Biochemist: Which surface does the binder cover on this target, a helix-turn-helix domain-containing protein from Bacteroidota?

The target sequence, possibly a single domain, is: MEGTFKDFEMYHSNPIISKFLQLIDEHFRTERSVSFYAEKLNISANYLNIVCKKNLNSSASSLIQDRILLEAKRLLKVSEMSVKDIVYDLGFYDHASFSKFFKAQTGMTPSQFK

The starting minibinder is: SSIFSALLSSAISSAPELKELIKEEEEEEEEEEETEEEEKIKKKIRRLRSHLAFLLFVLHAFRQNGGSEDEQKKLAEVEEDYDALP

The two are predicted to dock like this:
Amino acid sequence: MEGTFKDFEMYHSNPIISKFLQLIDEHFRTERSVSFYAEKLNISANYLNIVCKKNLNSSASSLIQDRILLEAKRLLKVSEMSVKDIVYDLGFYDHASFSKFFKAQTGMTPSQFK
Amino acid sequence: SSIFSALLSSAISSAPELKELIKEEEEEEEEEEETEEEEKIKKKIRRLRSHLAFLLFVLHAFRQNGGSEDEQKKLAEVEEDYDALP
């Protein structure tokens, strides 16, 4: 069942968007820079942001952050992973960076969310 | 759009399926003996969880440009259910 939705024509409004979302799903743990994804798509970071704003009313970085947040929430609900393990799994530099990110996105600390 | 509706329908059906597989896995772990069947269930859980995560990510990305108000409410409900899974 791998890749079933990667082939959906739901992206036919813009093929850059469909490939970008697939790349995010594949790389979000290790690659946060818009430049990485833009390079994979053979376009500039500026153009990728324009396409994301036009089609999704979102910046490219916001879409990357959305995927990271989705996984962060899931991992926090799993009782066997510490916040330290989550920081490592999601590629944050340290606990403070993760907590700042999580609070900025959700309004609460990782500990409050758990 | 019809694509948004199809993806949403898939997400709505997948969340309960995942919940049931997790429940089944927990019951088998209580039997003290790990089996081939238990490993198959764990693999199904990993695949379905990954699949549902991508669906929700895509649906969220398109939330302002797709789906009726009713469909967006249903998406929010599935997102909440997903966040609550063990």

Structural biologist: It covers a mostly helical face, with a hydrophobic patch around target Leu21, Ile24 and Leu56 and a basic stretch around Arg74. The binder's second helix makes most of the contacts, with its first and third helices at the edges. Every structure and outcome here is a computed prediction, not an assay result.

Biochemist: The first trial combines L55F, A61L, F62Y and Y82F. What happens?

Structural biologist: A large predicted loss, with no reliable placement of the binder. In the second helix, Ala61 originally rests on target Leu21 and Phe62 on target Leu56, while Leu55 has no steady partner. Tyr82, in the third, lies against target Arg74. Added bulk may crowd the patch, but no single edit can be blamed.

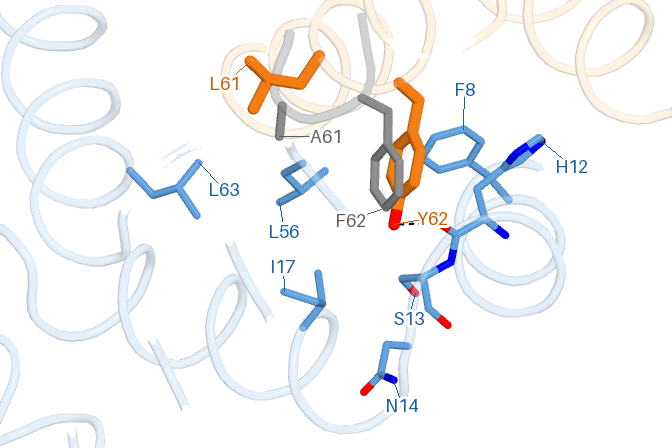
F62Y and A61L near target Ile17, Leu56 and Leu63, with old side chains gray, new ones orange and target residues blue. Dashes in these pictures mark polar contacts in a single prediction; the text goes by what most predictions agree on, which may be fewer bonds.

Biochemist: What about Q64K, late in the second helix?

Structural biologist: The prediction is essentially unchanged, so the start remains the working design. Gln64 hydrogen-bonds to target Asn57, and lysine lies against that residue and bonds to its backbone. One polar contact seems to substitute for another.

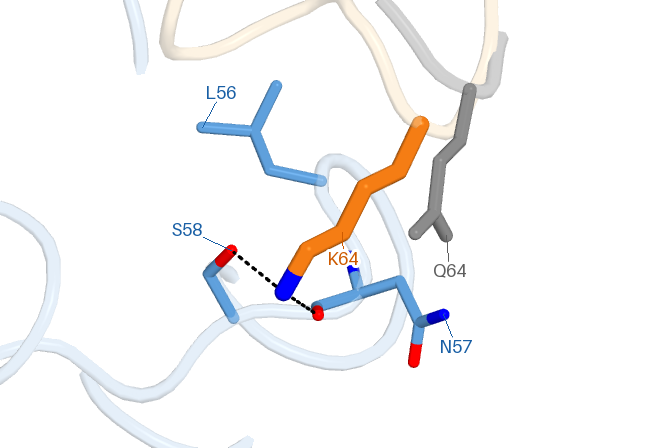
Q64K beside target Leu56, Asn57 and Ser58.

Biochemist: And I3F, in the first helix?

Structural biologist: That brings a predicted gain and enters the working design. Ile3 sits against target His12, whereas Phe3 lies on target Glu9. Elsewhere, binder Asn65 meets target Leu56, and binder Asp83 forms a salt bridge with target Lys73. The broad ring may cover this edge better, though those distant contacts could contribute.

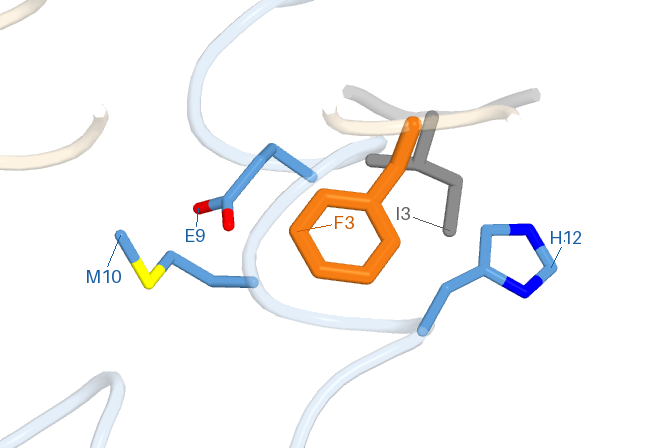
I3F with target Glu9, Met10 and His12.

Biochemist: How does A6S fare, one turn along?

Structural biologist: It gives a predicted loss and is dropped. Neither side chain steadily touches the target, so direct contacts don't explain it. The new Asp83 salt bridge disappears, among other rearrangements. Serine favors helices less than alanine does, which might unsettle this segment.

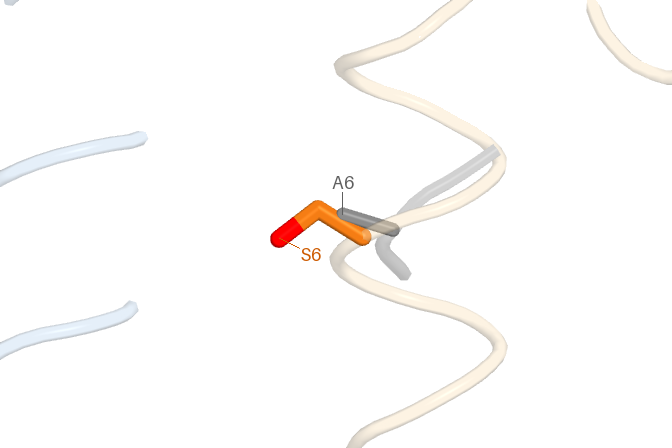
A6S, with no target residue close enough to draw.

Biochemist: What does A61K do?

Structural biologist: The predicted loss is large, and the complex has no dependable pose. Ala61 fits a methyl group against target Leu21. Lysine would bring a long, charged side chain into that hydrophobic spot, probably with too little room.

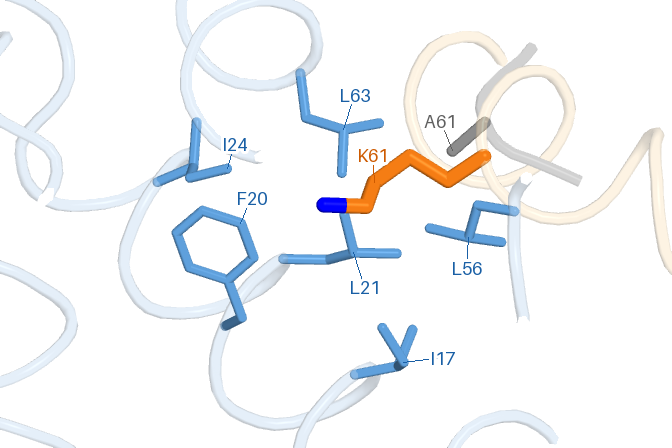
A61K laid onto the earlier pose, near target Ile17, Leu21, Ile24 and Leu63.

Biochemist: And A61L by itself?

Structural biologist: Also a large predicted loss. Leucine keeps target Leu21 and reaches Leu63 and Asp66, but the binder shifts. Its His60 leaves target Asp66, and its Phe62 leaves target Ile17. I infer that space is limiting: even a hydrophobic residue can add contacts of its own while dislodging its neighbors.

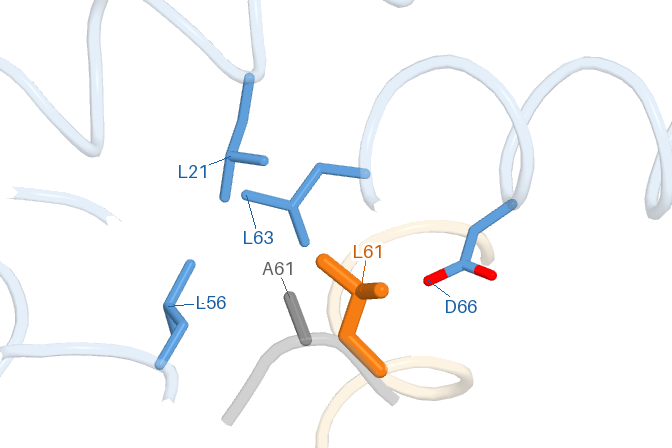
A61L among target Leu21, Leu56, Leu63 and Asp66.

Biochemist: What comes of V58L, in the same helix?

Structural biologist: A predicted loss, so valine stays. Val58 contacts target Leu21, and leucine adds target Phe8. However, binder Phe62 trades target Ile17 for Leu21, and binder Asn65 slips off target Leu56. The longer side chain may disturb the packing around it.

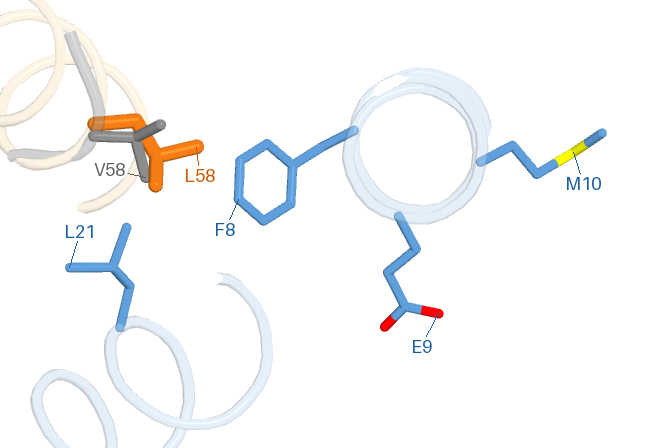
V58L near target Phe8 and Leu21.

Biochemist: Suppose F3Y, A53S, F57L and V58T come together?

Structural biologist: They produce a large predicted loss, leaving the binding geometry uncertain. In the working design, Phe3 meets target Glu9, Ala53 grazes target Arg67 and Leu70, Val58 touches target Leu21, and Phe57 spans target Leu21, Ile24 and Arg67. Removing that ring while adding a hydroxyl next door could weaken the hydrophobic center, but the effects aren't separable.

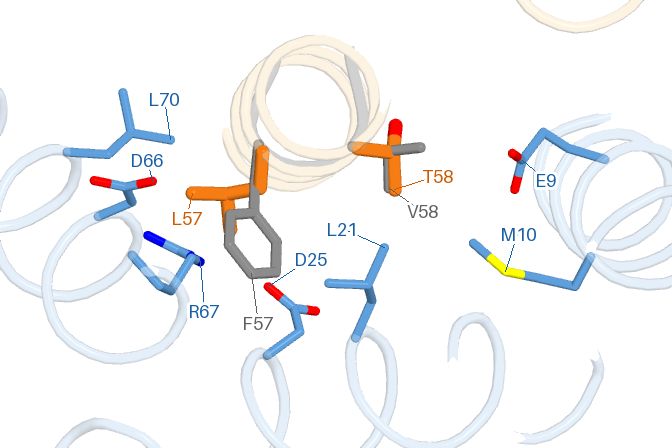
F57L and V58T laid onto the earlier pose, near target Leu21, Asp25, Arg67 and Leu70.

Biochemist: How about A6L?

Structural biologist: No real change is predicted, and alanine is kept. Leucine reaches target Phe8, where alanine has no steady contact. Both suit a helix, which may matter more here than one peripheral contact.

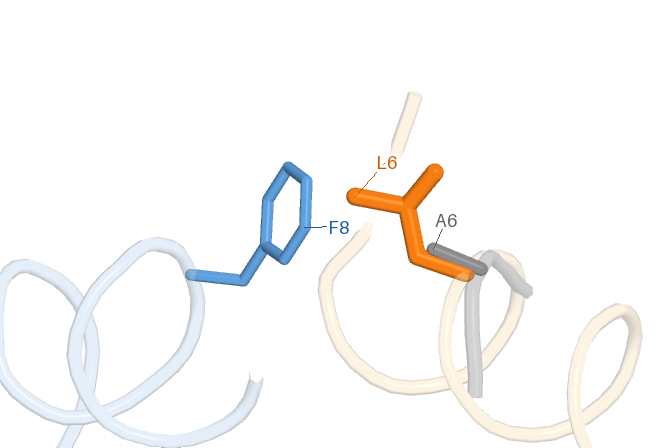
A6L beside target Phe8.

Biochemist: What follows from F3L, A6V, F54G and L55V?

Structural biologist: A large predicted loss, without a trustworthy pose. Beforehand, Phe3 touches target Glu9 and Ala6 has no regular partner. In the second helix, Phe54 covers target Lys6, Gln22 and Asp25, and Leu55 meets target Phe5. Glycine removes a whole ring and can loosen a helix, so F54G is a plausible cause, though not an isolated one.

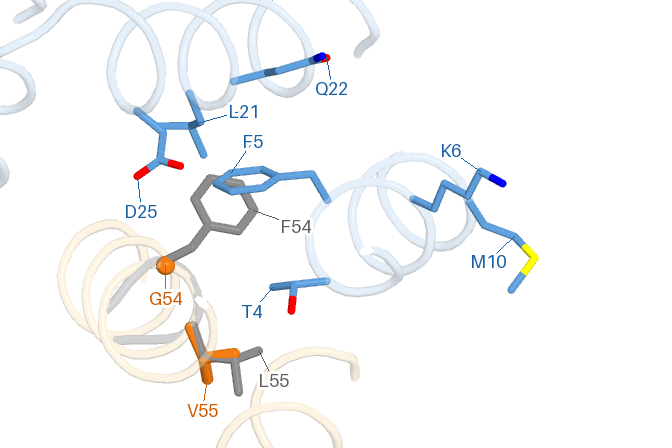
F54G and L55V near target Phe5, Lys6, Gln22 and Asp25.

Biochemist: And A61P?

Structural biologist: Here the predicted loss is large, and no convincing complex emerges. Proline is compact but lacks the backbone hydrogen that a helix needs for bonding. It probably distorts the helix just where alanine meets target Leu21.

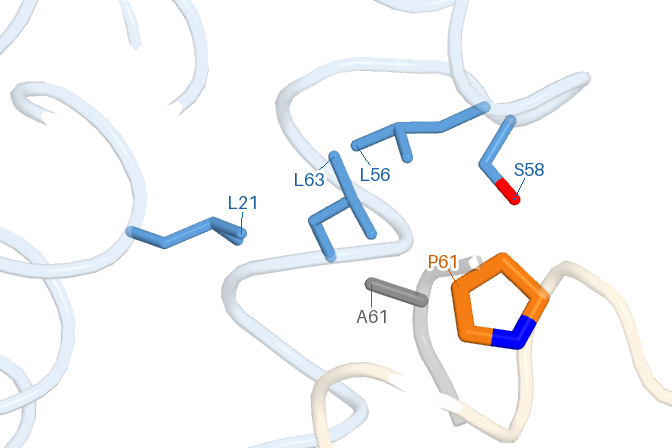
A61P near target Leu21, Leu56 and Leu63.

Biochemist: What is the result of F57M?

Structural biologist: This single edit causes a large predicted loss, with no credible placement. Methionine is hydrophobic but flexible and narrow. It presumably cannot replace the flat ring lying across target Leu21, Ile24 and Arg67.

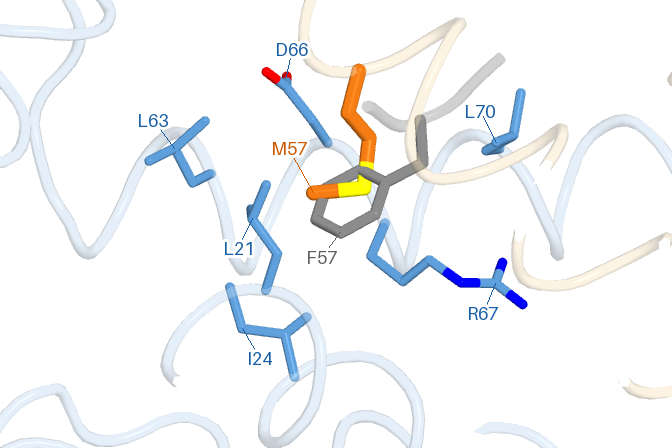
F57M among target Leu21, Ile24, Arg67 and Leu70.

Biochemist: What about D83I, in the third helix?

Structural biologist: It yields a predicted gain and joins the working design. Aspartate's salt bridge to target Lys73 goes, but isoleucine nestles against target Leu70, Lys73 and Lys77. Binder Tyr82 also picks up target Arg74 as binder Arg49 releases it. Lysines have long hydrocarbon stems, and covering them may be worth more than an exposed charge pair.

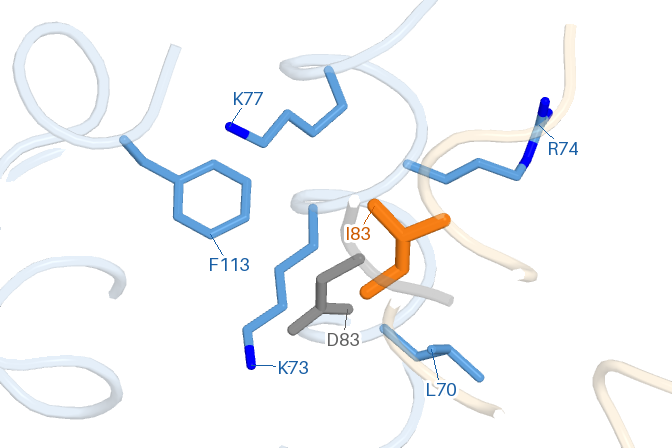
D83I with target Leu70, Lys73, Arg74 and Lys77.

Biochemist: How do F3K, F62L, Y82W and A84L do together?

Structural biologist: The set is a predicted loss and is discarded. Phe3, now modelled against target Phe8 and His12, becomes a lysine on target Tyr11. Phe62 spans target His12, Ile17 and Leu56, while leucine only brushes Leu56. Trp82 retains target Leu70 and Arg74, adding a hydrogen bond, and Leu84 reaches target Lys77. Those third-helix additions may not repay the loss of two rings.

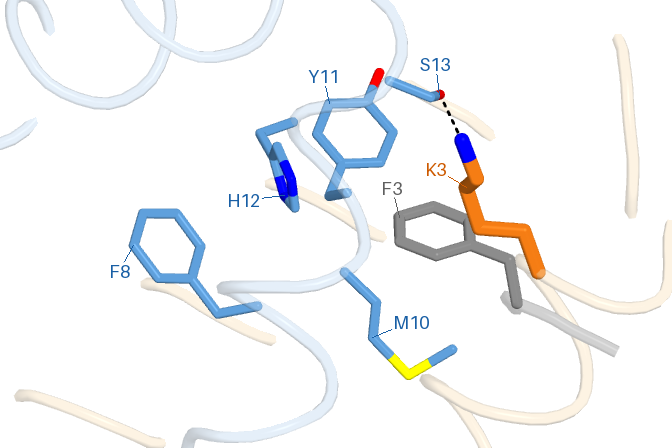
F3K near target Phe8, Tyr11 and His12.

Biochemist: And I83V?

Structural biologist: A predicted loss, so isoleucine stays. Valine holds target Lys73 and Lys77 but misses Leu70. Isoleucine's extra carbon seems to fill this site better.

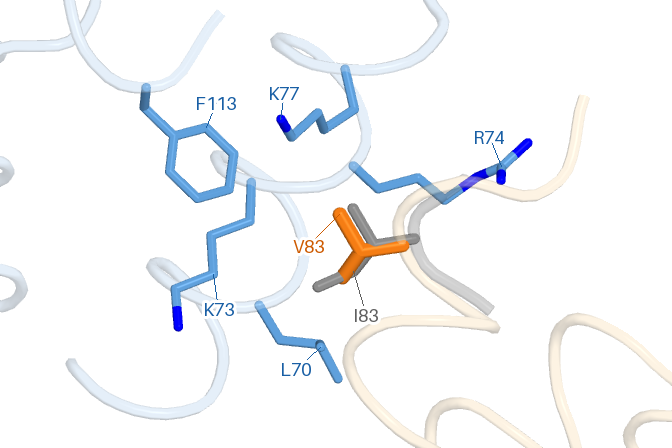
I83V with target Leu70, Lys73 and Lys77.

Biochemist: What happens with A15L, A53G, N65K and A84N?

Structural biologist: Together they make a predicted gain, and all four pass into the working design. At the end of the second helix, Asn65 bonds to the backbone of target Asn55 and touches Leu56. Lysine bonds instead to the backbone of target Lys54 and lies along both Asn55 and Leu56. Position 15, in the first helix, stays clear of the target, while 53 and 84 only skim it. Binder Ile83 also swaps target Leu70 for Arg74. Lysine's reach is an appealing explanation, but the credit belongs to the group.

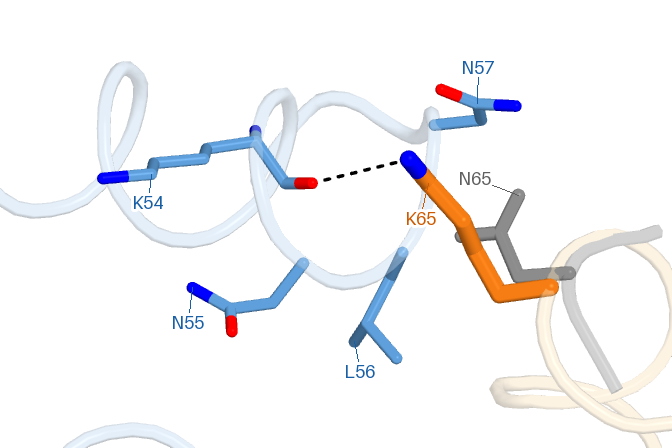
N65K beside target Lys54, Asn55 and Leu56.

Biochemist: And the combination of F3A, L56M, F57S and Q64H?

Structural biologist: That means a large predicted loss. Ala3 gives up target Phe8 and Tyr11, Ser57 leaves target Leu21 and Ile24 and hardly reaches Arg67, and His64 loses a faint contact with target Asn57. Met56 sits more fully on target Leu70, apparently too little to offset the missing aromatic surface.

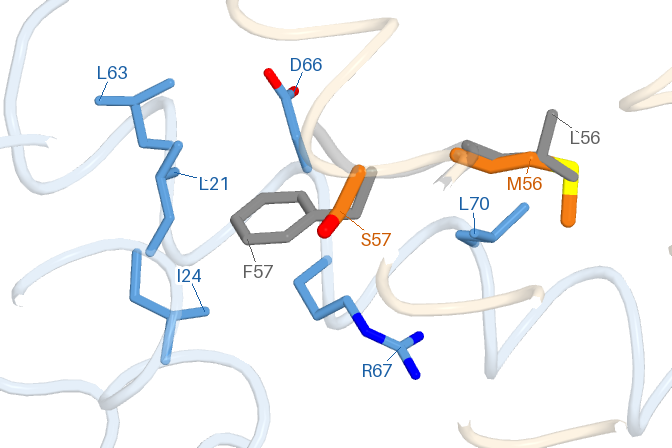
F57S and L56M near target Leu21, Ile24, Arg67 and Leu70.

Biochemist: What of F3S, F57I, V58L and Q64K?

Structural biologist: The result is a large predicted loss. The binder moves, and Ser3 and Lys64 have no steady partners. Position 57 goes from target Leu21, Ile24 and Arg67 to Asp66 and Arg67, and position 58 from target Phe8 and Leu21 to Leu56. Both thus leave Leu21, suggesting that the helix has slid out of its seat.

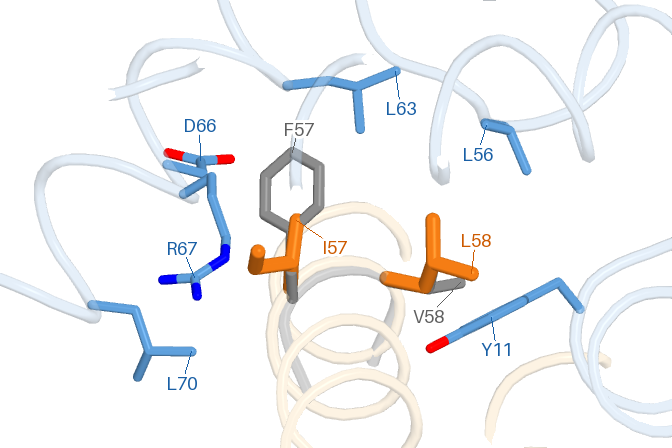
F57I and V58L, with the old binder laid onto the new pose, near target Leu56, Asp66 and Arg67.

Biochemist: And F57I alone?

Structural biologist: It is enough for a large predicted loss, and the working design stands. Again the pose shifts, with isoleucine on target Asp66 and Arg67, away from Leu21 and Ile24. Binder Phe3 also loses target Phe8. As with methionine, hydrophobicity without the ring's shape appears insufficient.

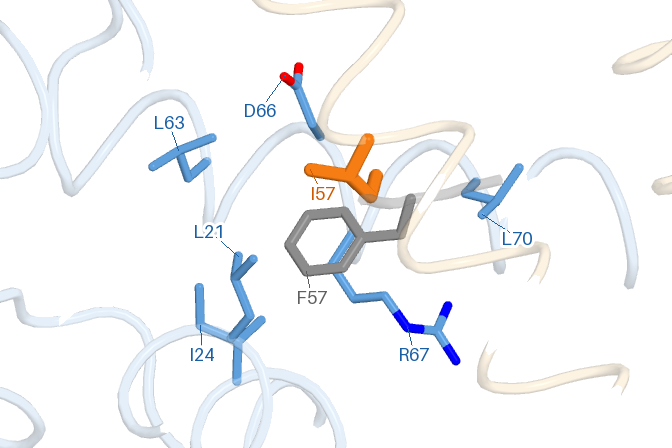
F57I near target Leu21, Ile24, Asp66 and Arg67.

Biochemist: Which design is best overall?

Structural biologist: The one carrying I3F, A15L, A53G, N65K, D83I and A84N. It shows a large predicted gain over the start, with a confidently modelled interface.

Its sequence is: SSFFSALLSSAISSLPELKELIKEEEEEEEEEEETEEEEKIKKKIRRLRSHLGFLLFVLHAFRQKGGSEDEQKKLAEVEEDYINLP

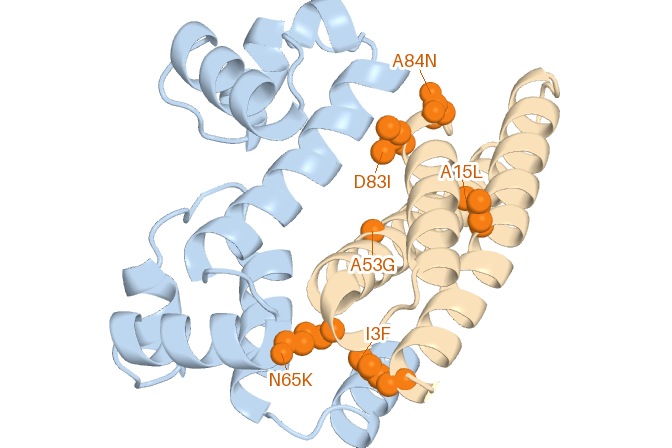
The final complex, with the target pale blue, the binder pale orange and side chains that differ from the start as orange spheres.

Biochemist: So what does this target want from a binder?

Structural biologist: The predictions favor a helix seated closely over target Leu21, with aromatic Phe57, compact Val58 and tiny Ala61, each supported by single edits. Binder Phe54, over target Phe5, Leu21, Gln22 and Asp25, and Phe62, over target Phe8, His12, Ile17 and Leu56, extend that surface, though they are changed only in groups.

At the edges, the predictions favor phenylalanine at binder position 3, near target Phe8 and Tyr11, and isoleucine at 83, against the stems of target Lys73, Arg74 and Lys77. Binder Lys65 suits the target backbone at Lys54, though its own contribution is uncertain.

They argue against replacing the ring at binder position 57, enlarging 58, putting bulk or proline at 61, shortening 83 to valine, or placing serine at 6. Extra contacts appear to help only when the central helix keeps its fit.